The target was VapC, a ribonuclease from Cyanobacteriota, and the sequence used may be just one domain of it. The binder, an antibody Fv, sat on a largely hydrophobic site made of a helix, the loop that follows it and some neighboring strands, with arginines alongside the nonpolar surface.

Target sequence: MVNIYFLDSSALIKRYVVEIGSPWIKTLTDSQTGNSLLVVRITWVEVLSAFARRQREGGITAAEVAALIAKFRSEFNSRYRVIEVDLALVERAGELIVQYPLRAYDAVQLAAALRVQSVLTSIPETQLIFVSADNRLLDIAQSAGLRIDNPNNYP

Starting antibody: VH: QVQLVQSGAEVKKPGASVKVSCKASGYDFDDHPFNWMRQAPGQGLEWMGWILRLIDRTTYADKFQGRVTFTLDTSISTAYMELSRLRSDDTAVYYCARNGLSDDVLTSFELIWGQGTLVTVSS VL: DVVMTQSPLSLPVTLGQPASISCRSSQSLLSSQGYNSLHWYLQKPGQSPQLLIYLASLRASGVPDRFSGSGSGTDFTLKISRVEAEDVGVYYCMQILYAPYTFGQGTKLEIK

In silico complex, binder last:
């Protein structure tokens, strides 16, 4: 059984900013593991938003934000396989919003993960794990048929 | 409509290699697995393996491990199968096949097949 | 490896009459998600295989409703309610739950 990890922004941020679960996420995303790591294109915007917020709140300096953005940019298209946001994905995200109480970006995250699961269903000995620090999103993801995990469970 | 067009028939000598191409039309080329199958004359179908760029994985059936290589060229939407150290019992029609354009979990099992490529290995 | 055994291997049928093909797997094809990963293909003379039935019972796009599939676990059946001339060819069952993916031996359907 091979685990494929889809990381939403709340999980991925922990690789770059020290929070509960950061050691676990750093291990999961280490290039030596050979893990398959998937994100959706909008995760770029969400993670940058989180860096900017931490700067506004005084948690990191402008120089530190610049360094984090540079590191994230270098890794985004090399360390992670990025799911693009096309018309079909947006339509699916809209359907999920009608079905579940989701914020717009959470619906896109979920739609991307469900797309990957549909592809992997015909691939033997693989399973997708949706990783998020948002328990409400995880409950919805599980109801939609995804296996889930939360980095906050690994302090 | 998804369509897979394979390269033309090949005649090879024992010990040589062959590289069969499979060009896909349409949509996101590298989000779906490409399967390779073969069928010797008068025989049944045999699965050789798959490649999926989405998760950077390639699986070869044990029988072909060490002799077969699958590659993708996403710039021209083409999958390749290369089989080395050919023997006369490698004479077969080689097929590529992949999933259709549906995001539905149930339809992920609907394979679209190329027209086949006859490879003849004879001295 | 999962062994797929088809019966019969040769099936002569009179036009307009029903036909039935059995496929048995050496282990269950019922996935942990509750569907059977058993699929039926028809290979007409000189052509590549075409999908008829997927997940044991679902007809592929464009397949006439005279084709139906049933079964679960290890025992599966393909039925043709009224055989037509264009149904001639070799029928294969295929499993894609376990690597390596495996096919049955084929059932050659012919018109008598």
């Amino acid at each position: 059984m091979v685990n494929i990890y889809f990381l939403d922004s709340s999980a991925l941020i922990k690789r770059y900013v020290v929070e509960i679960g950061s050691p676990w996420i750093k291990t999961l995303t280490d290039s030596q593991t050979g893990n398959s790591l998937l994100v959706v294109r909008i995760t770029w915007v969400e993670v940058l938003s989180a860096f900017a917020r931490r700067q506004r709140e005084g948690g990191i300096t402008a120089a530190e934000v610049a360094a984090l953005i540079a590191k994230f940019r270098s890794e985004f298209n090399s360390r992670y396989r990025v799911i693009e946001v096309d018309l079909a994905l947006v339509e699916r995200a809209g359907e999920l919003i009608v079905q579940y109480p989701l914020r717009a970006y959470d619906a896109v995250q979920l739609a991307a993960a469900l797309r990957v699961q549909s592809v992997l269903t015909s691939i033997p000995e693989t399973q997708l794990i949706f990783v998020s620090a948002d328990n409400r999103l995880l409950d919805i993801a599980q109801s939609a048929g995804l296996r889930i995990d939360n980095p906050n469970n690994y302090p | 409509q998804v369509q897979l067009v394979q390269s033309g028939a090949e005649v090879k000598k024992p010990g040589a290699s062959v590289k069969v191409s499979c060009k896909a039309s349409g949509y996101d080329f590298d989000d779906h697995p490409f399967n390779w199958m073969r069928q010797a004359p008068g025989q049944g179908l045999e699965w050789m393996g798959w490649i999926l760029r989405l998760i950077d994985r390639t699986t070869y059936a044990d029988k072909f491990q060490g002799r077969v290589t699958f590659t993708l060229d996403t710039s021209i939407s083409t999958a390749y199968m290369e089989l080395s150290r050919l023997r006369s019992d490698d004479t077969a029609v080689y097929y590529c096949a992949r999933n259709g354009l549906s995001d539905d979990v149930l339809t992920s099992f609907e394979l679209i097949w190329g027209q086949g490529t006859l490879v003849t290995v004879s001295s | 490896d999962v062994v797929m055994t088809q019966s019969p291997l040769s099936l002569p049928v009179t036009l307009g009459q029903p036909a039935s093909i059995s496929c048995r797997s050496s282990q269950s094809l019922l996935s942990s998600q509750g569907y059977n990963s058993l699929h039926w293909y028809l290979q007409k003379p000189g052509q590549s295989p075409q999908l008829l039935i997927y997940l044991a019972s679902l007809r592929a796009s464009g397949v006439p409703d005279r084709f139906s599939g049933s079964g679960s676990g290890t025992d599966f059946t393909l039925k043709i309610s009224r055989v037509e001339a264009e149904d001639v060819g070799v029928y294969y069952c295929m499993q894609i739950l376990y690597a390596p993916y495996t096919f049955g031996q084929g059932t050659k359907l012919e018109i008598k």

Every structure here was computed, and every outcome reflects how a model judged the predicted interface, with nothing measured in the lab. Residues are numbered sequentially along each chain, not by an antibody scheme. Each design was made from the best one so far, the incumbent, and compared with it.

The first design mutated VL leucine 97 to alanine, in CDR-L3, where the leucine had only grazed the target's Pro124. Predicted affinity went up, and this became the incumbent. Alanine grazed the same proline, while VL Tyr101 lost its hydrogen bond to the backbone of target Ser122. These contacts did not explain the gain.

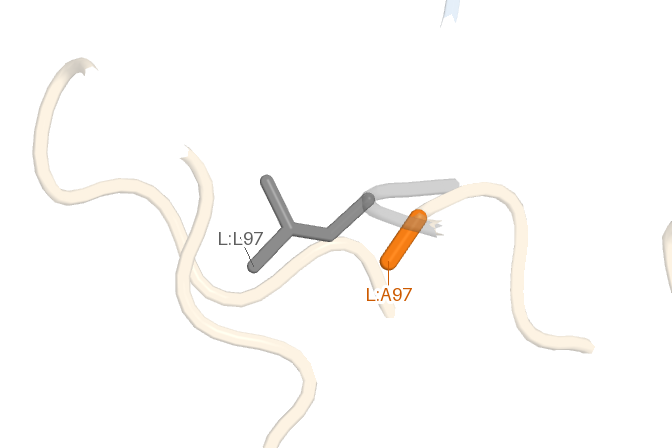
VL leucine 97 to alanine, with the old side chain in gray and the new in orange; target residues, blue in the close-ups, are too distant to appear here. These views use one predicted model apiece and draw its polar contacts as dashes; the description keeps to bonds found in a majority of the models.

Next came VH aspartate 103 to glutamine, in CDR-H3. The aspartate had formed a salt bridge with target Arg115 in the starting complex, but in the incumbent it merely brushed Arg115 and Ser118. The mutation had a neutral influence on predicted binding and was not kept. Glutamine found no steady contact, so there may have been little to lose in that pose.

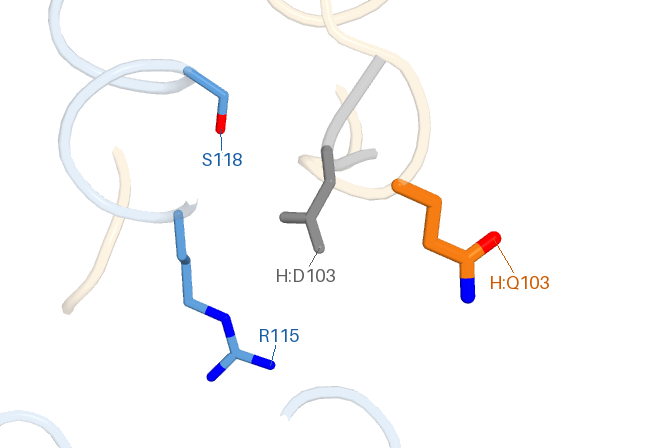
VH aspartate 103 to glutamine, beside target Arg115 and Ser118.

The third design paired VH isoleucine 55 to leucine with VH aspartate 103 to serine. Ile55, in CDR-H2, had rested against target Ile4 and Leu120 and made a backbone hydrogen bond to Ser36, while Asp103 had only its glancing contacts. Predicted association was disfavored relative to the incumbent, and both mutations were dropped. Leucine kept the packing but lost the hydrogen bond, and serine had no lasting partner. Isoleucine's branching may have positioned the backbone better, though either mutation could have been responsible.

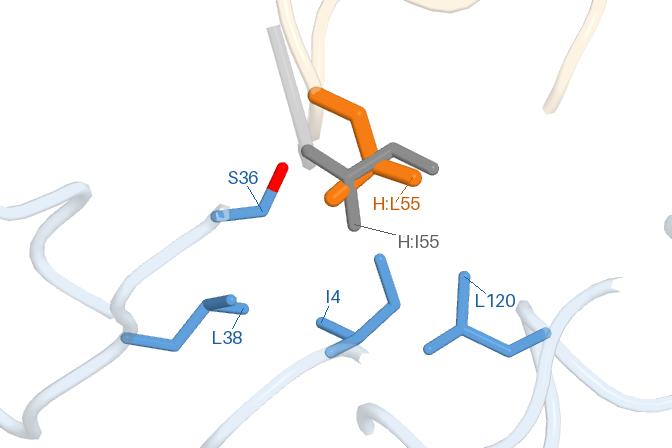
VH isoleucine 55 to leucine, among target Ile4, Ser36, Leu38 and Leu120.

VH aspartate 104 to threonine altered a CDR-H3 residue that scarcely reached target Ser118. The model said the interface was about as good as before, so the incumbent stayed. Threonine made the same faint contact, suggesting that the charge here mattered little.

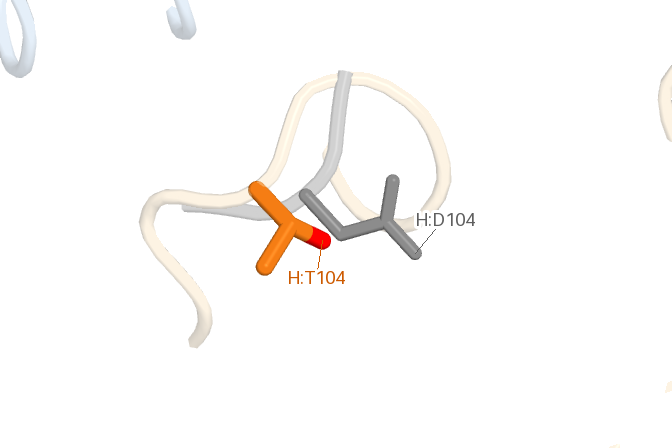
VH aspartate 104 to threonine, with no target residue near enough to show.

In CDR-H1, VH aspartate 31 to phenylalanine replaced a side chain that had lightly touched target Val119. The predicted effect on binding was positive, and the mutation was carried forward. The ring settled against target Ile83, Arg115 and Val119, and VH Asp28 no longer sat near the like charge of target Asp86. An aromatic ring probably suited these nonpolar side chains, and the arginine's hydrocarbon stem, better than a carboxylate that prefers water.

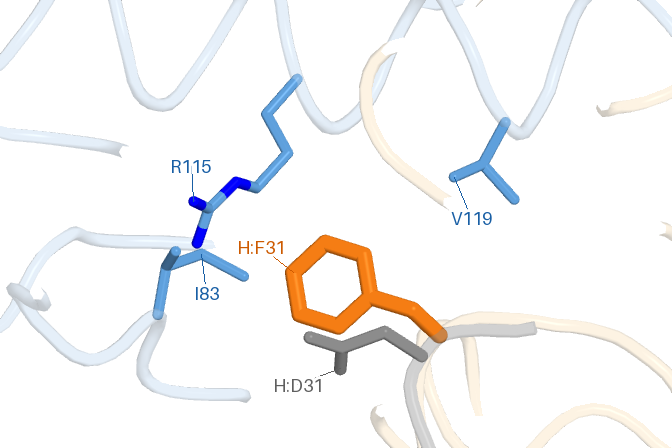
VH aspartate 31 to phenylalanine, with target Ile83, Arg115 and Val119.

Another design combined VH proline 33 to phenylalanine, in CDR-H1, with VH phenylalanine 109 to asparagine, in CDR-H3. The proline had leaned on target Ile123, and the phenylalanine on Thr121 and Ser122. Predicted affinity went down, and the pair was discarded. Phe33 reached both Val119 and Ile123, but Asn109 made no stable contact. Nearby, VH Val105 came away from target Ser118 and Thr121, and VH Ser108 lost its hydrogen bond to the Ser118 backbone. Removing the ring at 109 plausibly loosened CDR-H3, although the added bulk at 33 could also have displaced it.

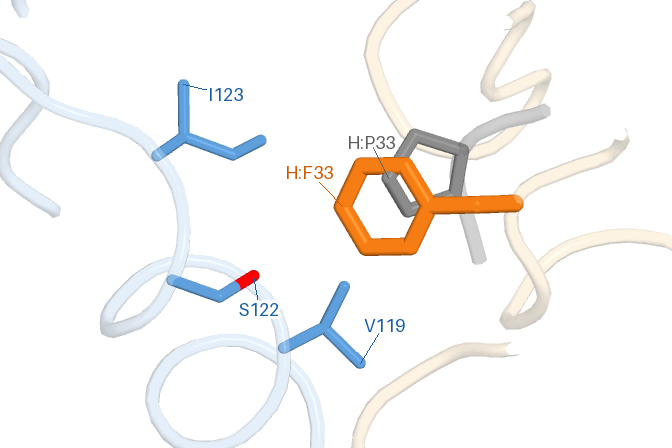
VH proline 33 to phenylalanine, near target Val119, Ser122 and Ile123.

VH arginine 53 to tryptophan changed a CDR-H2 residue that lay against target Arg81, positive charge beside positive charge, and held it through a backbone hydrogen bond. The mutation was predicted to disfavor binding, so arginine stayed. Tryptophan preserved the packing and the hydrogen bond while removing the charge repulsion, and VH Asp56 gained packing against Arg81. However, the salt bridge from VH Asp103 to target Arg115, present again in the incumbent, disappeared. The bulky ring may have shifted the fit elsewhere, as the local contacts did not account for the loss.

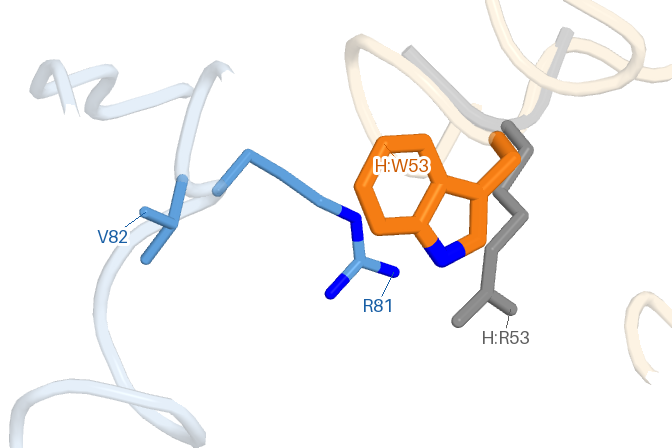
VH arginine 53 to tryptophan, next to target Arg81 and Val82.

At the base of CDR-H3, VH asparagine 99 to glutamine lengthened a side chain that hydrogen-bonded to target Ser122. Predicted association was favored over the incumbent, which this design replaced. Glutamine kept that bond and also reached the serine's backbone, probably thanks to its extra methylene. Elsewhere, VH Asp28 gained a salt bridge with target Arg115, while coming close to Asp86 again.

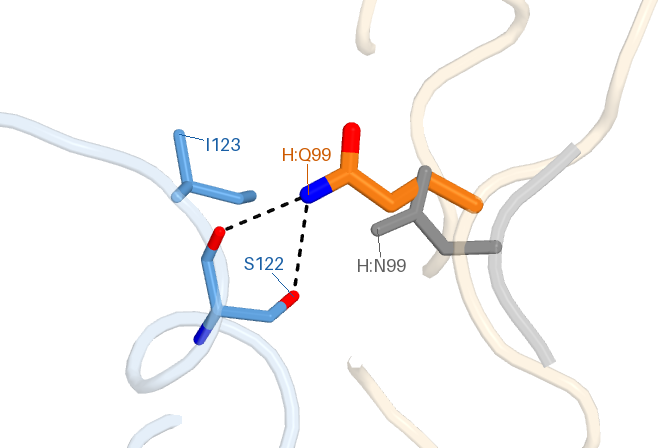
VH asparagine 99 to glutamine, with target Ser122 and Ile123.

VH aspartate 103 to tyrosine followed. By now the aspartate was both packed against target Arg115 and salt-bridged to it. The model said this mutation greatly weakened the interface, and it was rejected. Tyrosine retained the packing and made a backbone hydrogen bond to Ser118, but Arg115 lost its salt bridges to both this position and VH Asp28. VH Gln99 also let go of the Ser122 backbone, and contact with target Val116 passed from VH Leu54 to Phe31. Since glutamine had been tolerated earlier, the likely cost was tyrosine's bulk together with the loss of a charge that had since become engaged.

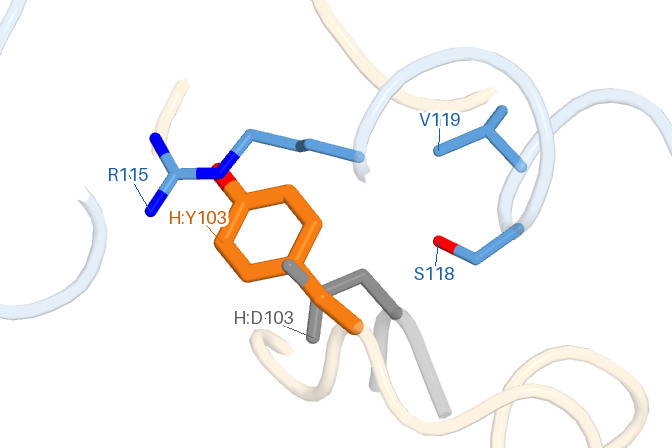
VH aspartate 103 to tyrosine, alongside target Arg115, Ser118 and Val119.

The next design joined VH aspartate 28 to glutamate with VH aspartate 56 to arginine. Asp28, in CDR-H1, had paired with target Arg115 near Asp86, and Asp56, in CDR-H2, with target Arg81. The predicted effect on binding was negative, and neither was kept. Glu28 had no steady partner. Arg56 hydrogen-bonded to the backbone of target Ser78 and lay against Arg81, putting like charges together, while VH Leu54 lost contact with target Val116. The broken salt bridges were a likely cause, but their contributions could not be separated.

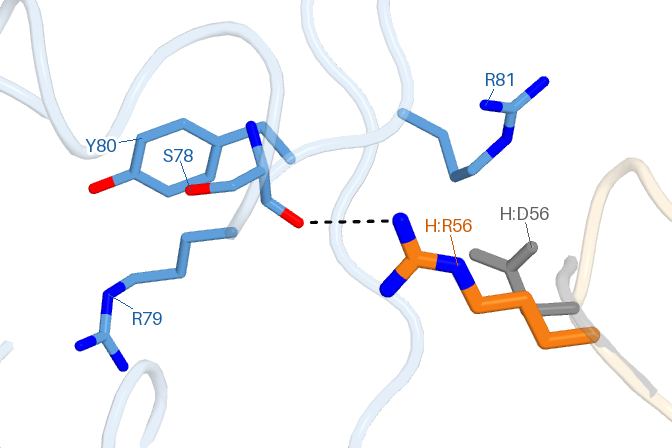
VH aspartate 56 to arginine, with target Ser78, Arg79, Tyr80 and Arg81.

Back in CDR-L3, VL tyrosine 101 to leucine replaced a ring that rested on target Pro124. Predicted affinity fell sharply, and the incumbent held. Leucine hardly reached the proline. Aromatic faces often pack well against proline rings, and a smaller, branched side chain apparently could not supply that surface.

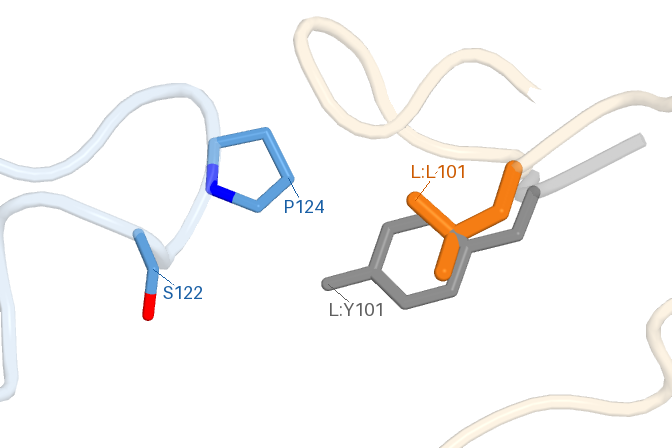
VL tyrosine 101 to leucine, near target Ser122 and Pro124.

VH leucine 111 to methionine involved a CDR-H3 position with no consistent target contact. Its influence on predicted binding was neutral, and leucine was retained. Methionine did not engage the target either, as might be expected of a conservative swap off the contact surface.

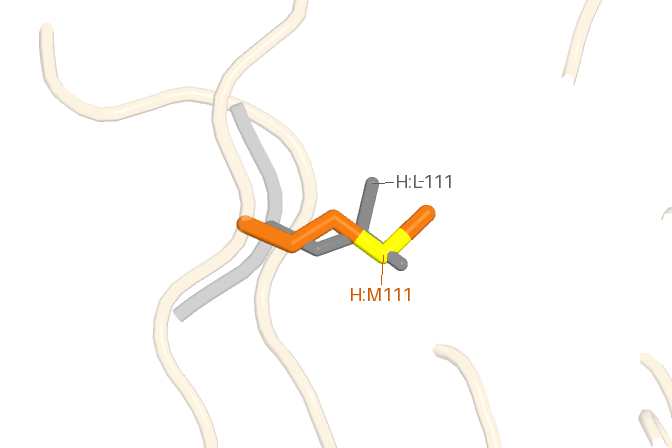
VH leucine 111 to methionine, with no target residue within drawing distance.

VH glutamine 99 to histidine revisited the residue that hydrogen-bonded to both the side chain and the backbone of target Ser122. Predicted association was strongly disfavored relative to the incumbent, so glutamine remained. Histidine kept only the side-chain bond. VH Asp28 lost its salt bridge with target Arg115, although VH Leu54 gained packing on Val119. Like asparagine, histidine missed the serine's backbone, and its rigid ring may also have fitted the space poorly.

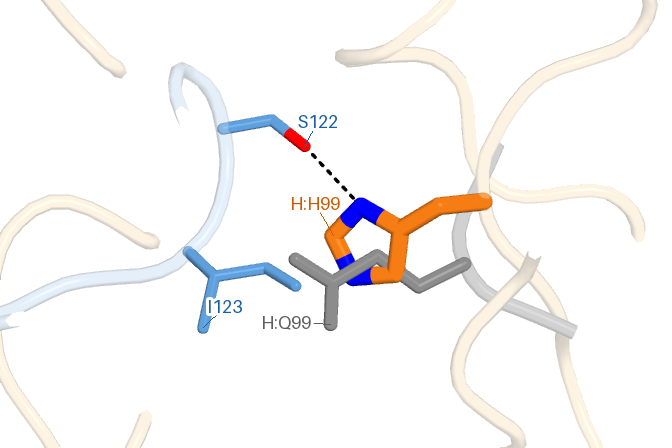
VH glutamine 99 to histidine, beside target Ser122 and Ile123.

VH serine 108 to asparagine, in CDR-H3, was then combined with VL alanine 99 to tyrosine, in CDR-L3. The serine had hydrogen-bonded to the backbone of target Ser118 and, through its own backbone, to Ser122. The alanine had just skimmed target Pro124. The model said the pair strengthened the interface, and it became the incumbent. Asn108 kept the serine's bonds and also bonded to the Ser118 side chain. Tyr99 lay across Pro124 and Glu125 and hydrogen-bonded to the proline's backbone. VH Phe31 picked up target Val116, while VH Asp28 left Arg115 and Asp86. Both larger side chains plausibly helped by reaching farther, but neither was tested alone.

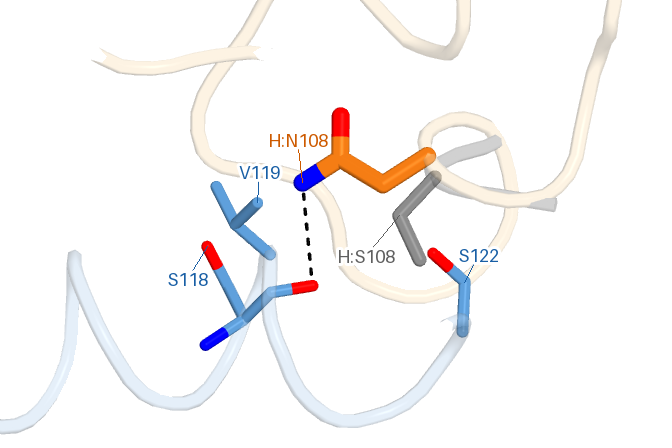
VH serine 108 to asparagine, with target Ser118, Val119 and Ser122.

That design was the best overall, with a confidently modelled interface and far better predicted binding than the start. It carried VH aspartate 31 to phenylalanine, asparagine 99 to glutamine and serine 108 to asparagine, plus VL leucine 97 to alanine and alanine 99 to tyrosine.

Final antibody: VH: QVQLVQSGAEVKKPGASVKVSCKASGYDFDFHPFNWMRQAPGQGLEWMGWILRLIDRTTYADKFQGRVTFTLDTSISTAYMELSRLRSDDTAVYYCARQGLSDDVLTNFELIWGQGTLVTVSS VL: DVVMTQSPLSLPVTLGQPASISCRSSQSLLSSQGYNSLHWYLQKPGQSPQLLIYLASLRASGVPDRFSGSGSGTDFTLKISRVEAEDVGVYYCMQIAYYPYTFGQGTKLEIK

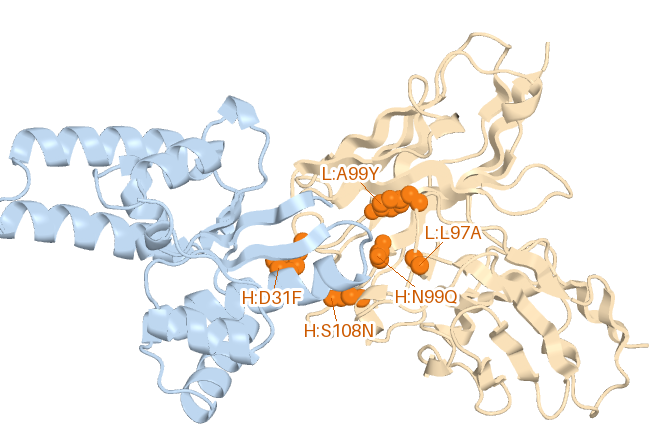
The whole final complex, with the target in pale blue, the binder in pale orange and the side chains that differ from the start as orange spheres.

For this target, the predictions favored hydrophobic cover over the helix and strands: an aromatic ring at VH 31 against Ile83, Arg115 and Val119, with VH Leu54 and Ile55 on the adjoining nonpolar surface. Toward the target's loop they favored rings, with VH Phe109 on Thr121 and Ser122, VH Pro33 and Trp50 on Ile123, and especially VL Tyr101 on Pro124. A small residue was preferred at VL 97, for reasons that stayed unclear.

Among polar contacts, they favored a flexible amide at VH 99 long enough to reach the Ser122 backbone, and acids at VH 56 and 103 facing target Arg81 and Arg115. VH Asn108 and VL Tyr99 were favored as a pair, while the swaps at VH 104 and 111 made little difference. The predictions argued against tryptophan at VH 53 and, most strongly, against histidine at VH 99, tyrosine at VH 103 and trading the ring at VL 101 for leucine.